# Design review: a minibinder against dihydrofolate reductase

The starting design was a helical minibinder of 75 residues, and the modelling could not settle how it sat on its target. That target was dihydrofolate reductase from a bacterium of the Terrabacteria group, the enzyme that reduces dihydrofolate to tetrahydrofolate. All structures and binding effects described here are computed predictions, not experimental measurements.

Target sequence: MVNLIVAIGKNNVIGKGNKLPWHYKEDMKYFKKTTTNQTVIMGEETFKSILSYIDKPLPNRTSVIATLSDYTYPGVETTNDIIKYLKNYPKDKEIFIIGGKIIYDLTLDIADRLYITHIDKEYEGDVFFKTINYEKYNKIMENIIGELNFSIYERR

Starting binder sequence: MTRAERIEALKRHLRRMKASPDFLEFLARWDPEGYRFLKSVDVDAIDEDTDESIIEEYEEYVDDFAMYLALYANH

Co-folded model of the target and the binder:
């Protein structure tokens, strides 16, 4: 089961330079609850950014790095072909795509499920999520808390 | 990582967060409880005599927040 998890502002924004575009504790808790004890796959830049803040991979996850370079990190698997890696991933196991932008763009069309937090507010930003064709999905879960809509979409 | 190394890393991250006006301003606006917590923590008082449960609580806070910074501030 290939899952993609992302929080998206009303104007499709997912990032703004070196600053957080928002801070929602409920979304942070949801991301943590959803990905704890799971395999997570991310781009090299996202992995290095995590290291820059905590000097280690995300705790209580199995990290996989998607990279075209020779970059490695001790005890962490890498792949130079994220599409092939995900297409060969066991159907009875979970993997979560956690970004960034380039990785999301490459993988959206092969994800089996989309874990989307829809933030019902516009934010200034310079990184945007690719437009989703929702006709390809069934909404299998929805939970609204304030301005947050936690939705899960499953590919038809 | 040794416990001493964990404590020094934790203190470094807390100091960096407390020294960032943009981050503090964002917390004050969006997470007033997180702001008050971060302002109240005495980083210099954290040492090897500090209870392990307190160290773990602070590490969890830093790890959660670093996750958001990494995912949204840098892509």
């Amino acid at each position: 089961m290939v899952n993609l998890i992302v929080a998206i502002g009303k104007n499709n924004v997912i990032g703004k330079g070196n600053k957080l575009p928002w801070h929602y504790k409920e979304d942070m808790k949801y991301f943590k609850k959803t990905t704890t004890n799971q395999t997570v796959i991310m781009g090299e830049e996202t992995f290095k950014s995590i290291l820059s803040y905590i000097d280690k991979p995300l705790p209580n996850r199995t990290s996989v790095i998607a990279t075209l370079s020779d970059y490695t990190y001790p005890g962490v698997e890498t792949t130079n072909d994220i599409i092939k890696y995900l297409k060969n991933y066991p159907k009875d196991k979970e993997i979560f795509i956690i970004g960034g932008k380039i990785i999301y763009d490459l993988t959206l069309d092969i994800a089996d499920r989309l874990y989307i937090t829809h933030i019902d507010k516009e934010y200034e930003g310079d990184v945007f999520f690719k437009t989703i064709n929702y006709e390809k999905y069934n909404k299998i879960m929805e939970n609204i808390i304030g301005e947050l809509n936690f939705s899960i979409y499953e590919r038809r | 990582m040794t416990r001493a190394e964990r404590i020094e890393a934790l203190k470094r991250h807390l100091r960096r967060m407390k020294a960032s006006p943009d981050f503090l301003e964002f917390l004050a606006r969006w997470d007033p409880e997180g702001y008050r917590f971060l302002k109240s923590v005495d980083v210099d008082a954290i040492d090897e005599d500090t209870d392990e449960s307190i160290i773990e609580e602070y590490e969890e806070y830093v790890d959660d927040f670093a996750m958001y910074l990494a995912l949204y501030a840098n892509h």

Each mutant was built from and compared with the best design at the time, called the template. Replacements always refer to the binder.

## Helices 2 and 4 and their adjoining loops

The first mutant, H75→N, was predicted to leave affinity about unchanged. The histidine at the binder's C terminus had no dependable placement, whereas the smaller, neutral asparagine rested against target G100. That contact brought no evident advantage, and the starting design remained the template.

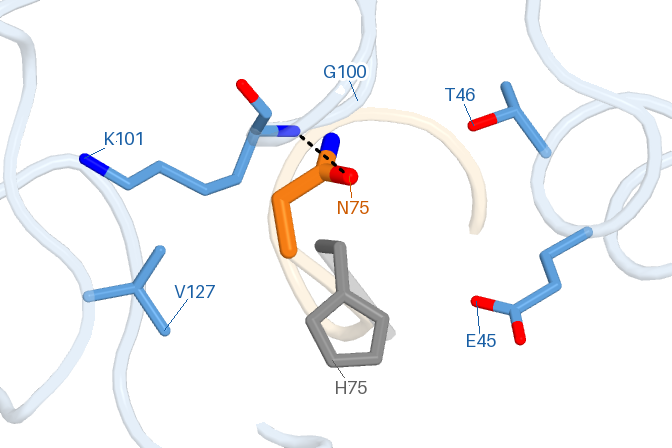
H75→N is shown near target E45, T46, G100, K101 and V127, with the old side chain gray, the new one orange and target residues blue, as in all close-ups. These views use one predicted model apiece and draw its polar contacts as dashes; the text goes by what most predictions agree on, which may be fewer bonds.

D64→V, in helix 4, was computed to be unfavorable and was set aside. Neither version had a reliable position on the target, so contacts could not explain the result. Valine removes a negative charge and its branched side chain fits helices poorly, and either change might have mattered.

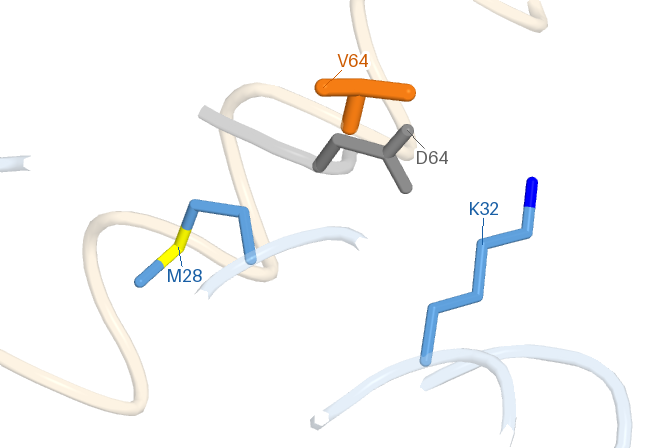
D64→V is shown with target M28 and K32.

In helix 2, F26→W was predicted to be harmless but no help. The larger aromatic ring left the binder's placement as uncertain as before, and the template kept its phenylalanine.

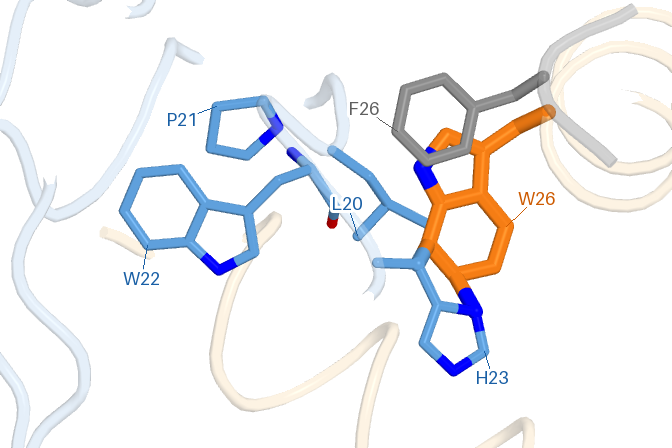
F26→W is shown beside target L20, P21, W22 and H23.

D31→Y, in the loop after helix 2, was expected to reduce affinity. No trustworthy contacts were available for either residue. The cost could have come from losing a small acid or from fitting a bulky ring into the loop, and D31 stayed.

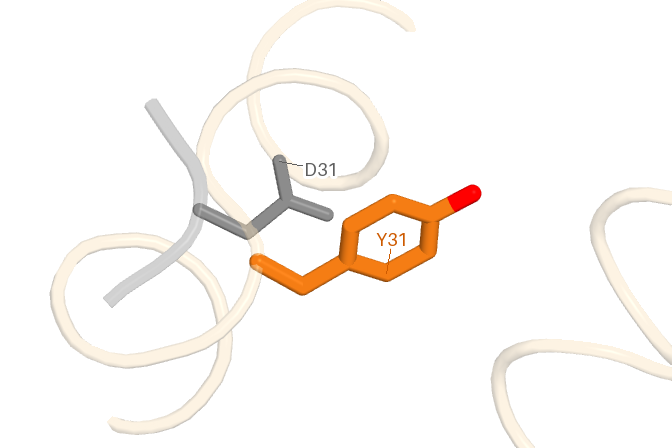
D31→Y is shown with the old binder laid onto the new pose and no target residue near enough to draw.

With Y72→F, near the end of helix 4, the modelled interface neither improved nor deteriorated. The replacement removed only the ring's hydroxyl group, which appeared to matter little while the binder's orientation was unresolved. The tyrosine was retained.

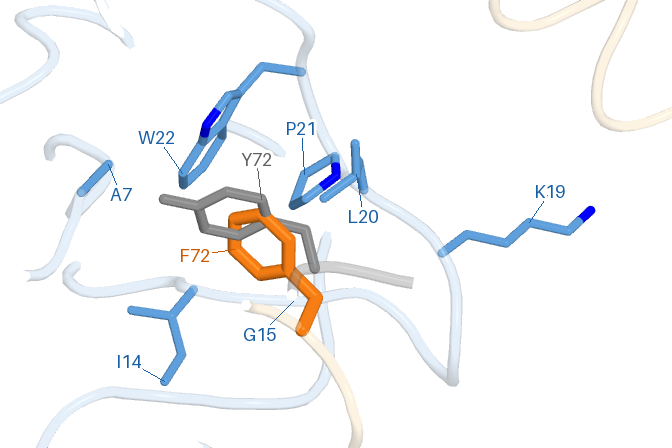
Y72→F is shown among target A7, I14, G15, K19, L20, P21 and W22.

A70→S, also in helix 4, was computed to be neutral. Serine added a hydroxyl while keeping the side chain small, but no definite binding arrangement emerged, and the replacement was not carried forward.

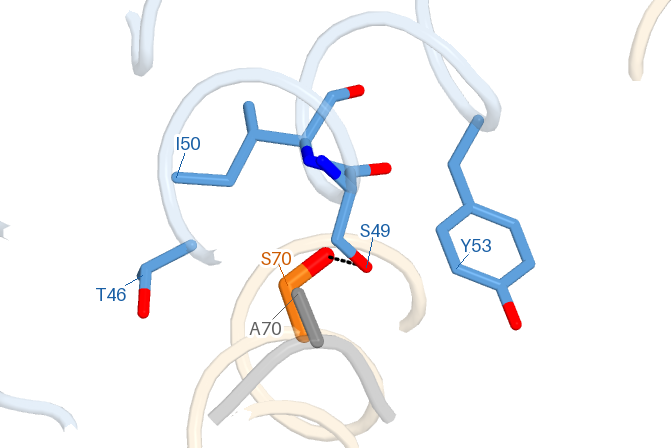
A70→S is shown with target T46, S49, I50 and Y53.

The Y68→F mutant was expected to bind about as well as the template. This helix 4 position lost a hydroxyl and kept its ring, with no secure contacts in either form. The template was unchanged, and whether the ring itself was needed went untested.

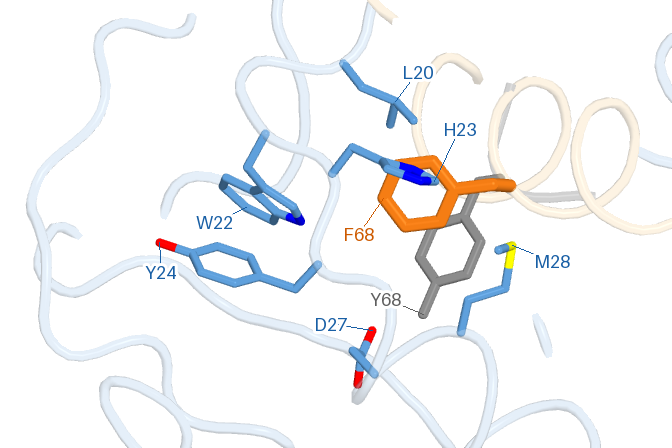
Y68→F is shown near target L20, W22, H23, Y24, D27 and M28.

D63→K + L69→V was predicted to be harmful and was dropped. The pair reversed a charge on helix 4 and shortened a hydrophobic side chain farther along it. With both changes made together and neither design docked convincingly, the loss could not be assigned to one of them.

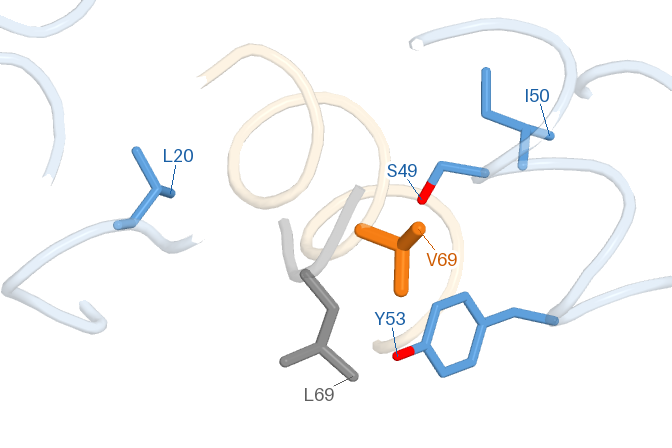
L69→V is shown with target L20, S49, I50 and Y53.

The modelled interface deteriorated with D64→W + A73→T, which was not kept. A large aromatic replaced the acid in helix 4, and a branched polar residue entered the C-terminal loop, with placement uncertain before and after. Loss of D64 was a plausible cause given the valine result, although threonine could have contributed.

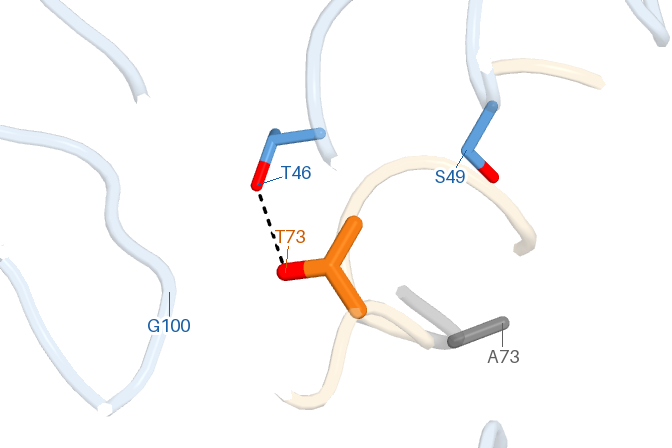
A73→T is shown near target T46, S49 and G100, with the old binder laid onto the new pose.

D31→L + D64→K was expected to give a weaker binder and was also discarded. It exchanged the loop acid for a hydrophobic residue and reversed the charge in helix 4, again without reliable contacts to interpret. Every mutant that had removed D31 or D64 had fared worse, which suggested that the aspartates themselves were useful.

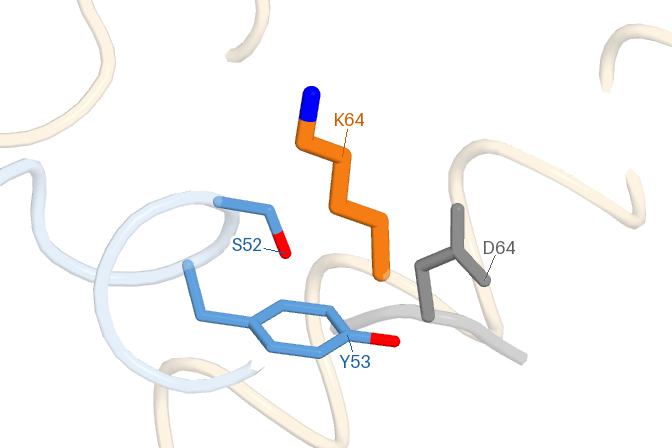
D64→K is shown near target S52 and Y53, with the old binder superimposed on the new pose.

## The C-terminal region and the ends of the helices

A70→G made no appreciable difference to predicted affinity, and alanine stayed. Glycine removes the methyl group and tends to loosen a helix, but the binder was poorly located with either residue. Together with the serine result, this suggested that small residues were interchangeable here, at least in the starting design.

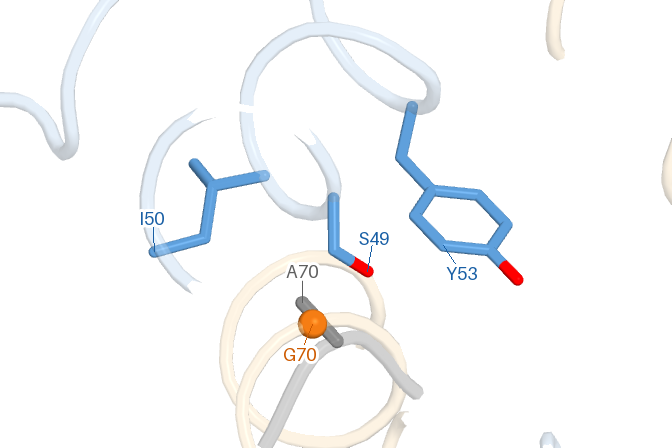
A70→G is shown with target S49, I50 and Y53.

W30→L + H75→R was expected to enhance affinity, and this mutant became the template. Where the old residues had no assignable partners, L30 in helix 2 now nestled against target H23, Y24, K25 and M28, while R75 only grazed target N18.

Leucine may have fitted that patch of rings and aliphatic side chains more easily than a broad, rigid tryptophan. Its fuller contacts were suggestive, but neither replacement was tested alone, so the gain belonged to the pair.

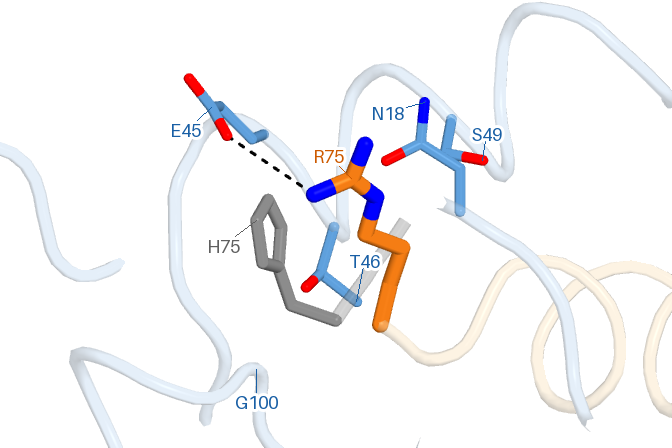
H75→R is shown near target N18, E45, T46, S49 and G100, with the old binder laid onto the new pose.

D63→F + A73→L was computed to be strongly unfavorable and was rejected. In the template, binder D63 formed a salt bridge with target K56 and lay against target P59, while binder A73 lightly brushed target N18, S49 and Y53. The mutant no longer had a well-defined position. Phenylalanine could not have preserved the charge pairing, though the added bulk of leucine might also have played a part.

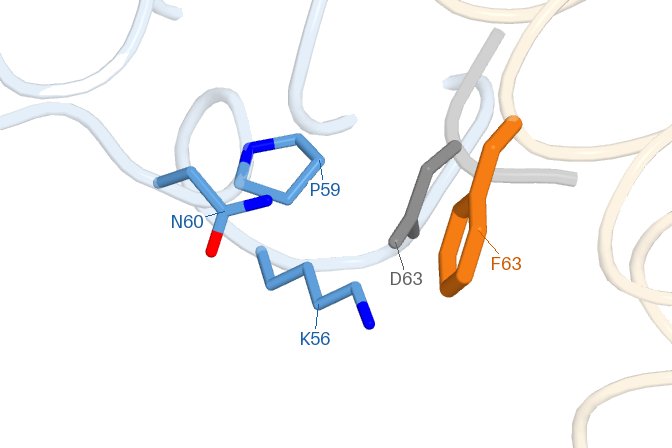
D63→F is shown with target K56, P59 and N60.

D63→E + N74→D was predicted to be harmful, so the template stood. Binder D63 had paired with target K56, and binder N74 had made glancing contact with target N18 and G100, but the mutant could not be placed with confidence. Because glutamate kept the negative charge, an acid at position 63 was evidently not sufficient. Its extra length, the new charge at position 74, or both may have been responsible.

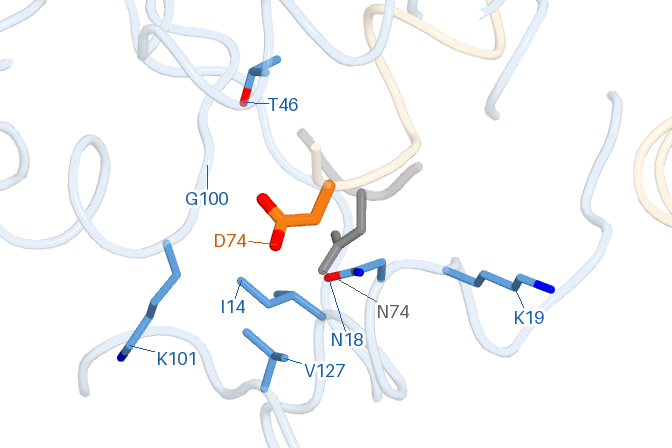
N74→D is shown near target I14, N18, K19, T46, G100, K101 and V127, with the mutant laid onto the template's pose.

The D63→F + R75→S mutant was expected to be a much weaker binder and was not retained. It gave up the acid that met target K56 and P59 and shortened the arginine that skimmed target N18, and its docking became uncertain. Both mutants containing F63 had suffered large losses despite different accompanying replacements. That pointed toward position 63 without isolating it.

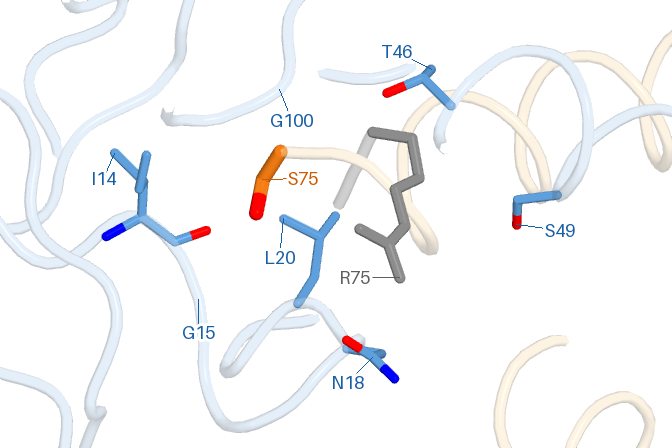
R75→S is shown near target I14, G15, N18, L20, T46, S49 and G100, with the mutant superimposed on the template's pose.

## Along the target loop from N18 to H23

R29→K, in helix 2, was predicted to be helpful and was carried into the template. Arginine and lysine both leaned on target H23, so the contacts did not explain the gain. Lysine retains the positive charge and an aliphatic stem but ends in a smaller group, which may have been easier to accommodate beside the histidine ring.

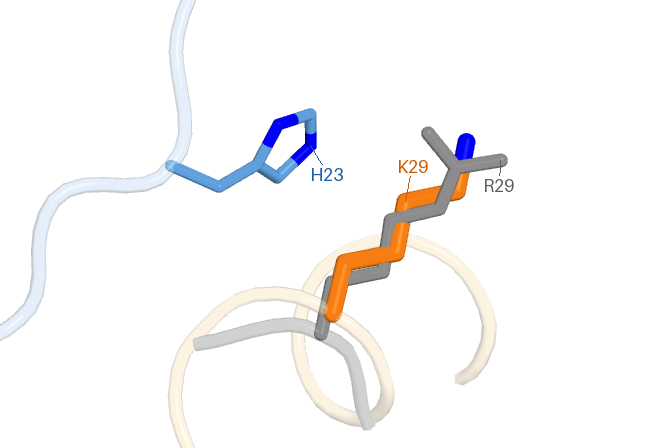
R29→K is shown beside target H23.

At the same position, K29→E was expected to reduce affinity sharply, and lysine was kept. Glutamate still lay against target H23 and even added a hydrogen bond to it. Elsewhere, binder M17 gained contact with target Y53, and binder Y72 with target H23.

The added contacts therefore gave no account of the loss. Across arginine, lysine and glutamate, a reasonable inference was that this position preferred a long, positively charged side chain to a shorter acid. An extra hydrogen bond need not repay the cost of drawing a charged group out of water.

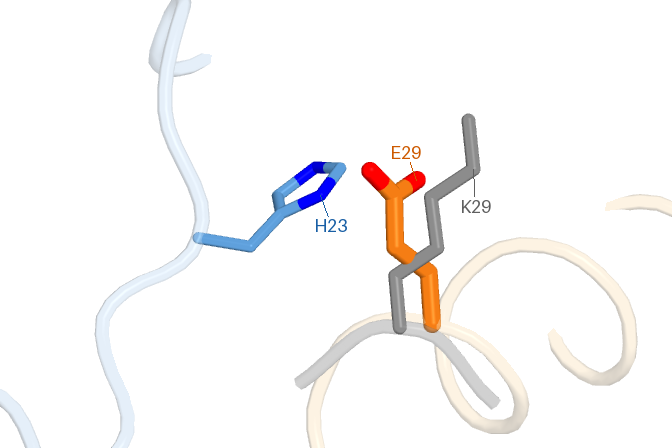
K29→E is shown beside target H23.

With A73→F, in the C-terminal loop, the modelled interface improved greatly, and the mutant became the template. Alanine had only just reached target N18 and S49, whereas phenylalanine settled against target K19, whose long aliphatic stem can support an aromatic ring.

The changes extended well beyond that position. Binder M17 and S20 both came to rest on target Y53, with S20 also forming a hydrogen bond to it, while binder H13 lost its packing against target D55. The ring may thus have helped both directly and by adjusting how the whole binder sat. The M17 contact alone was no guarantee of a gain, since it had also appeared with K29→E.

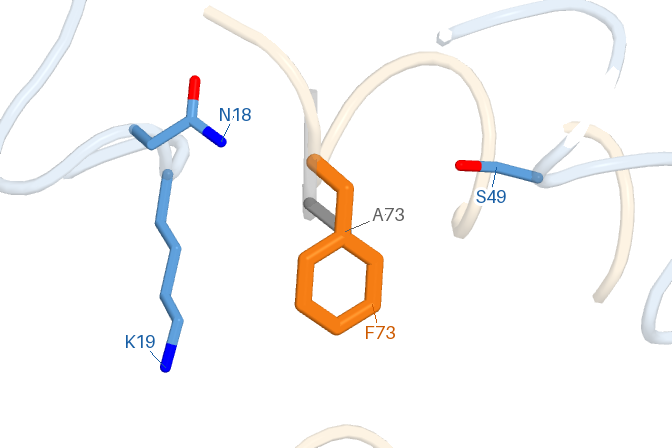
A73→F is shown with target N18, K19 and S49.

## The interface as a whole

The best design overall carried R29→K + W30→L + A73→F + H75→R. It was expected to be a much stronger binder than the starting design, and its interface was modelled with confidence.

Final binder sequence: MTRAERIEALKRHLRRMKASPDFLEFLAKLDPEGYRFLKSVDVDAIDEDTDESIIEEYEEYVDDFAMYLALYFNR

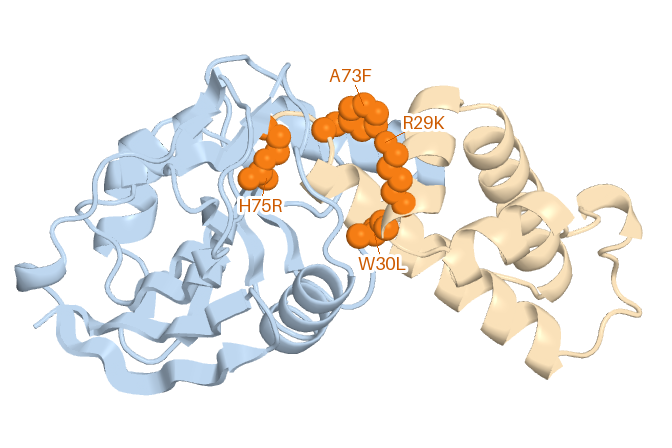
The whole final complex is shown with the target pale blue, the binder pale orange and the side chains that differ from the start as orange spheres.

The predictions favored a hydrophobic center bordered by charged and polar contacts. In that center, binder F26, L30, M67, Y68 and L71 gathered around target M28, with M67 and L71 also reaching target F31. Binder A66, L69 and A70 met target I54, Y53 and I50, respectively. At the border, binder D22, D31 and D64 formed salt bridges with target K19, K25 and K32, in that order. The last two pairings offered a possible explanation, in hindsight, for the early losses on replacing those aspartates.

Helix 1 and the following loop held the target's Y53 to D55 stretch. Binder R12 and R16 paired with target D55, binder H13 hydrogen-bonded to it, and binder M17 and S20 covered target Y53. These binder positions were never varied, so their value rested on the modelled structure alone.

At the other end of the chain, binder Y72 made a backbone hydrogen bond with target L20. Binder N74 hydrogen-bonded to target S49 and the backbones of target N18 and E45. Binder R75, only lightly engaged when introduced, now lay along target G15, N18, K19 and L20 and formed hydrogen bonds with target I14, N18 and K101.

For this target, then, the predictions favored keeping the hydrophobic center, with an aromatic ring at binder position 73 against target K19, lysine at binder position 29 beside target H23, and binder L30 together with R75. They also favored aspartate at binder positions 31, 63 and 64, although D63 was only ever replaced in pairs and touched just target P59 in the final model. Conservative replacements at binder positions 26, 68, 70 and 72 offered nothing in the starting design and were not retested in a well-placed one. The changes to avoid, by these predictions, were glutamate at position 29, the pair D63→E + N74→D, and hydrophobic, aromatic or positive residues in place of those three aspartates.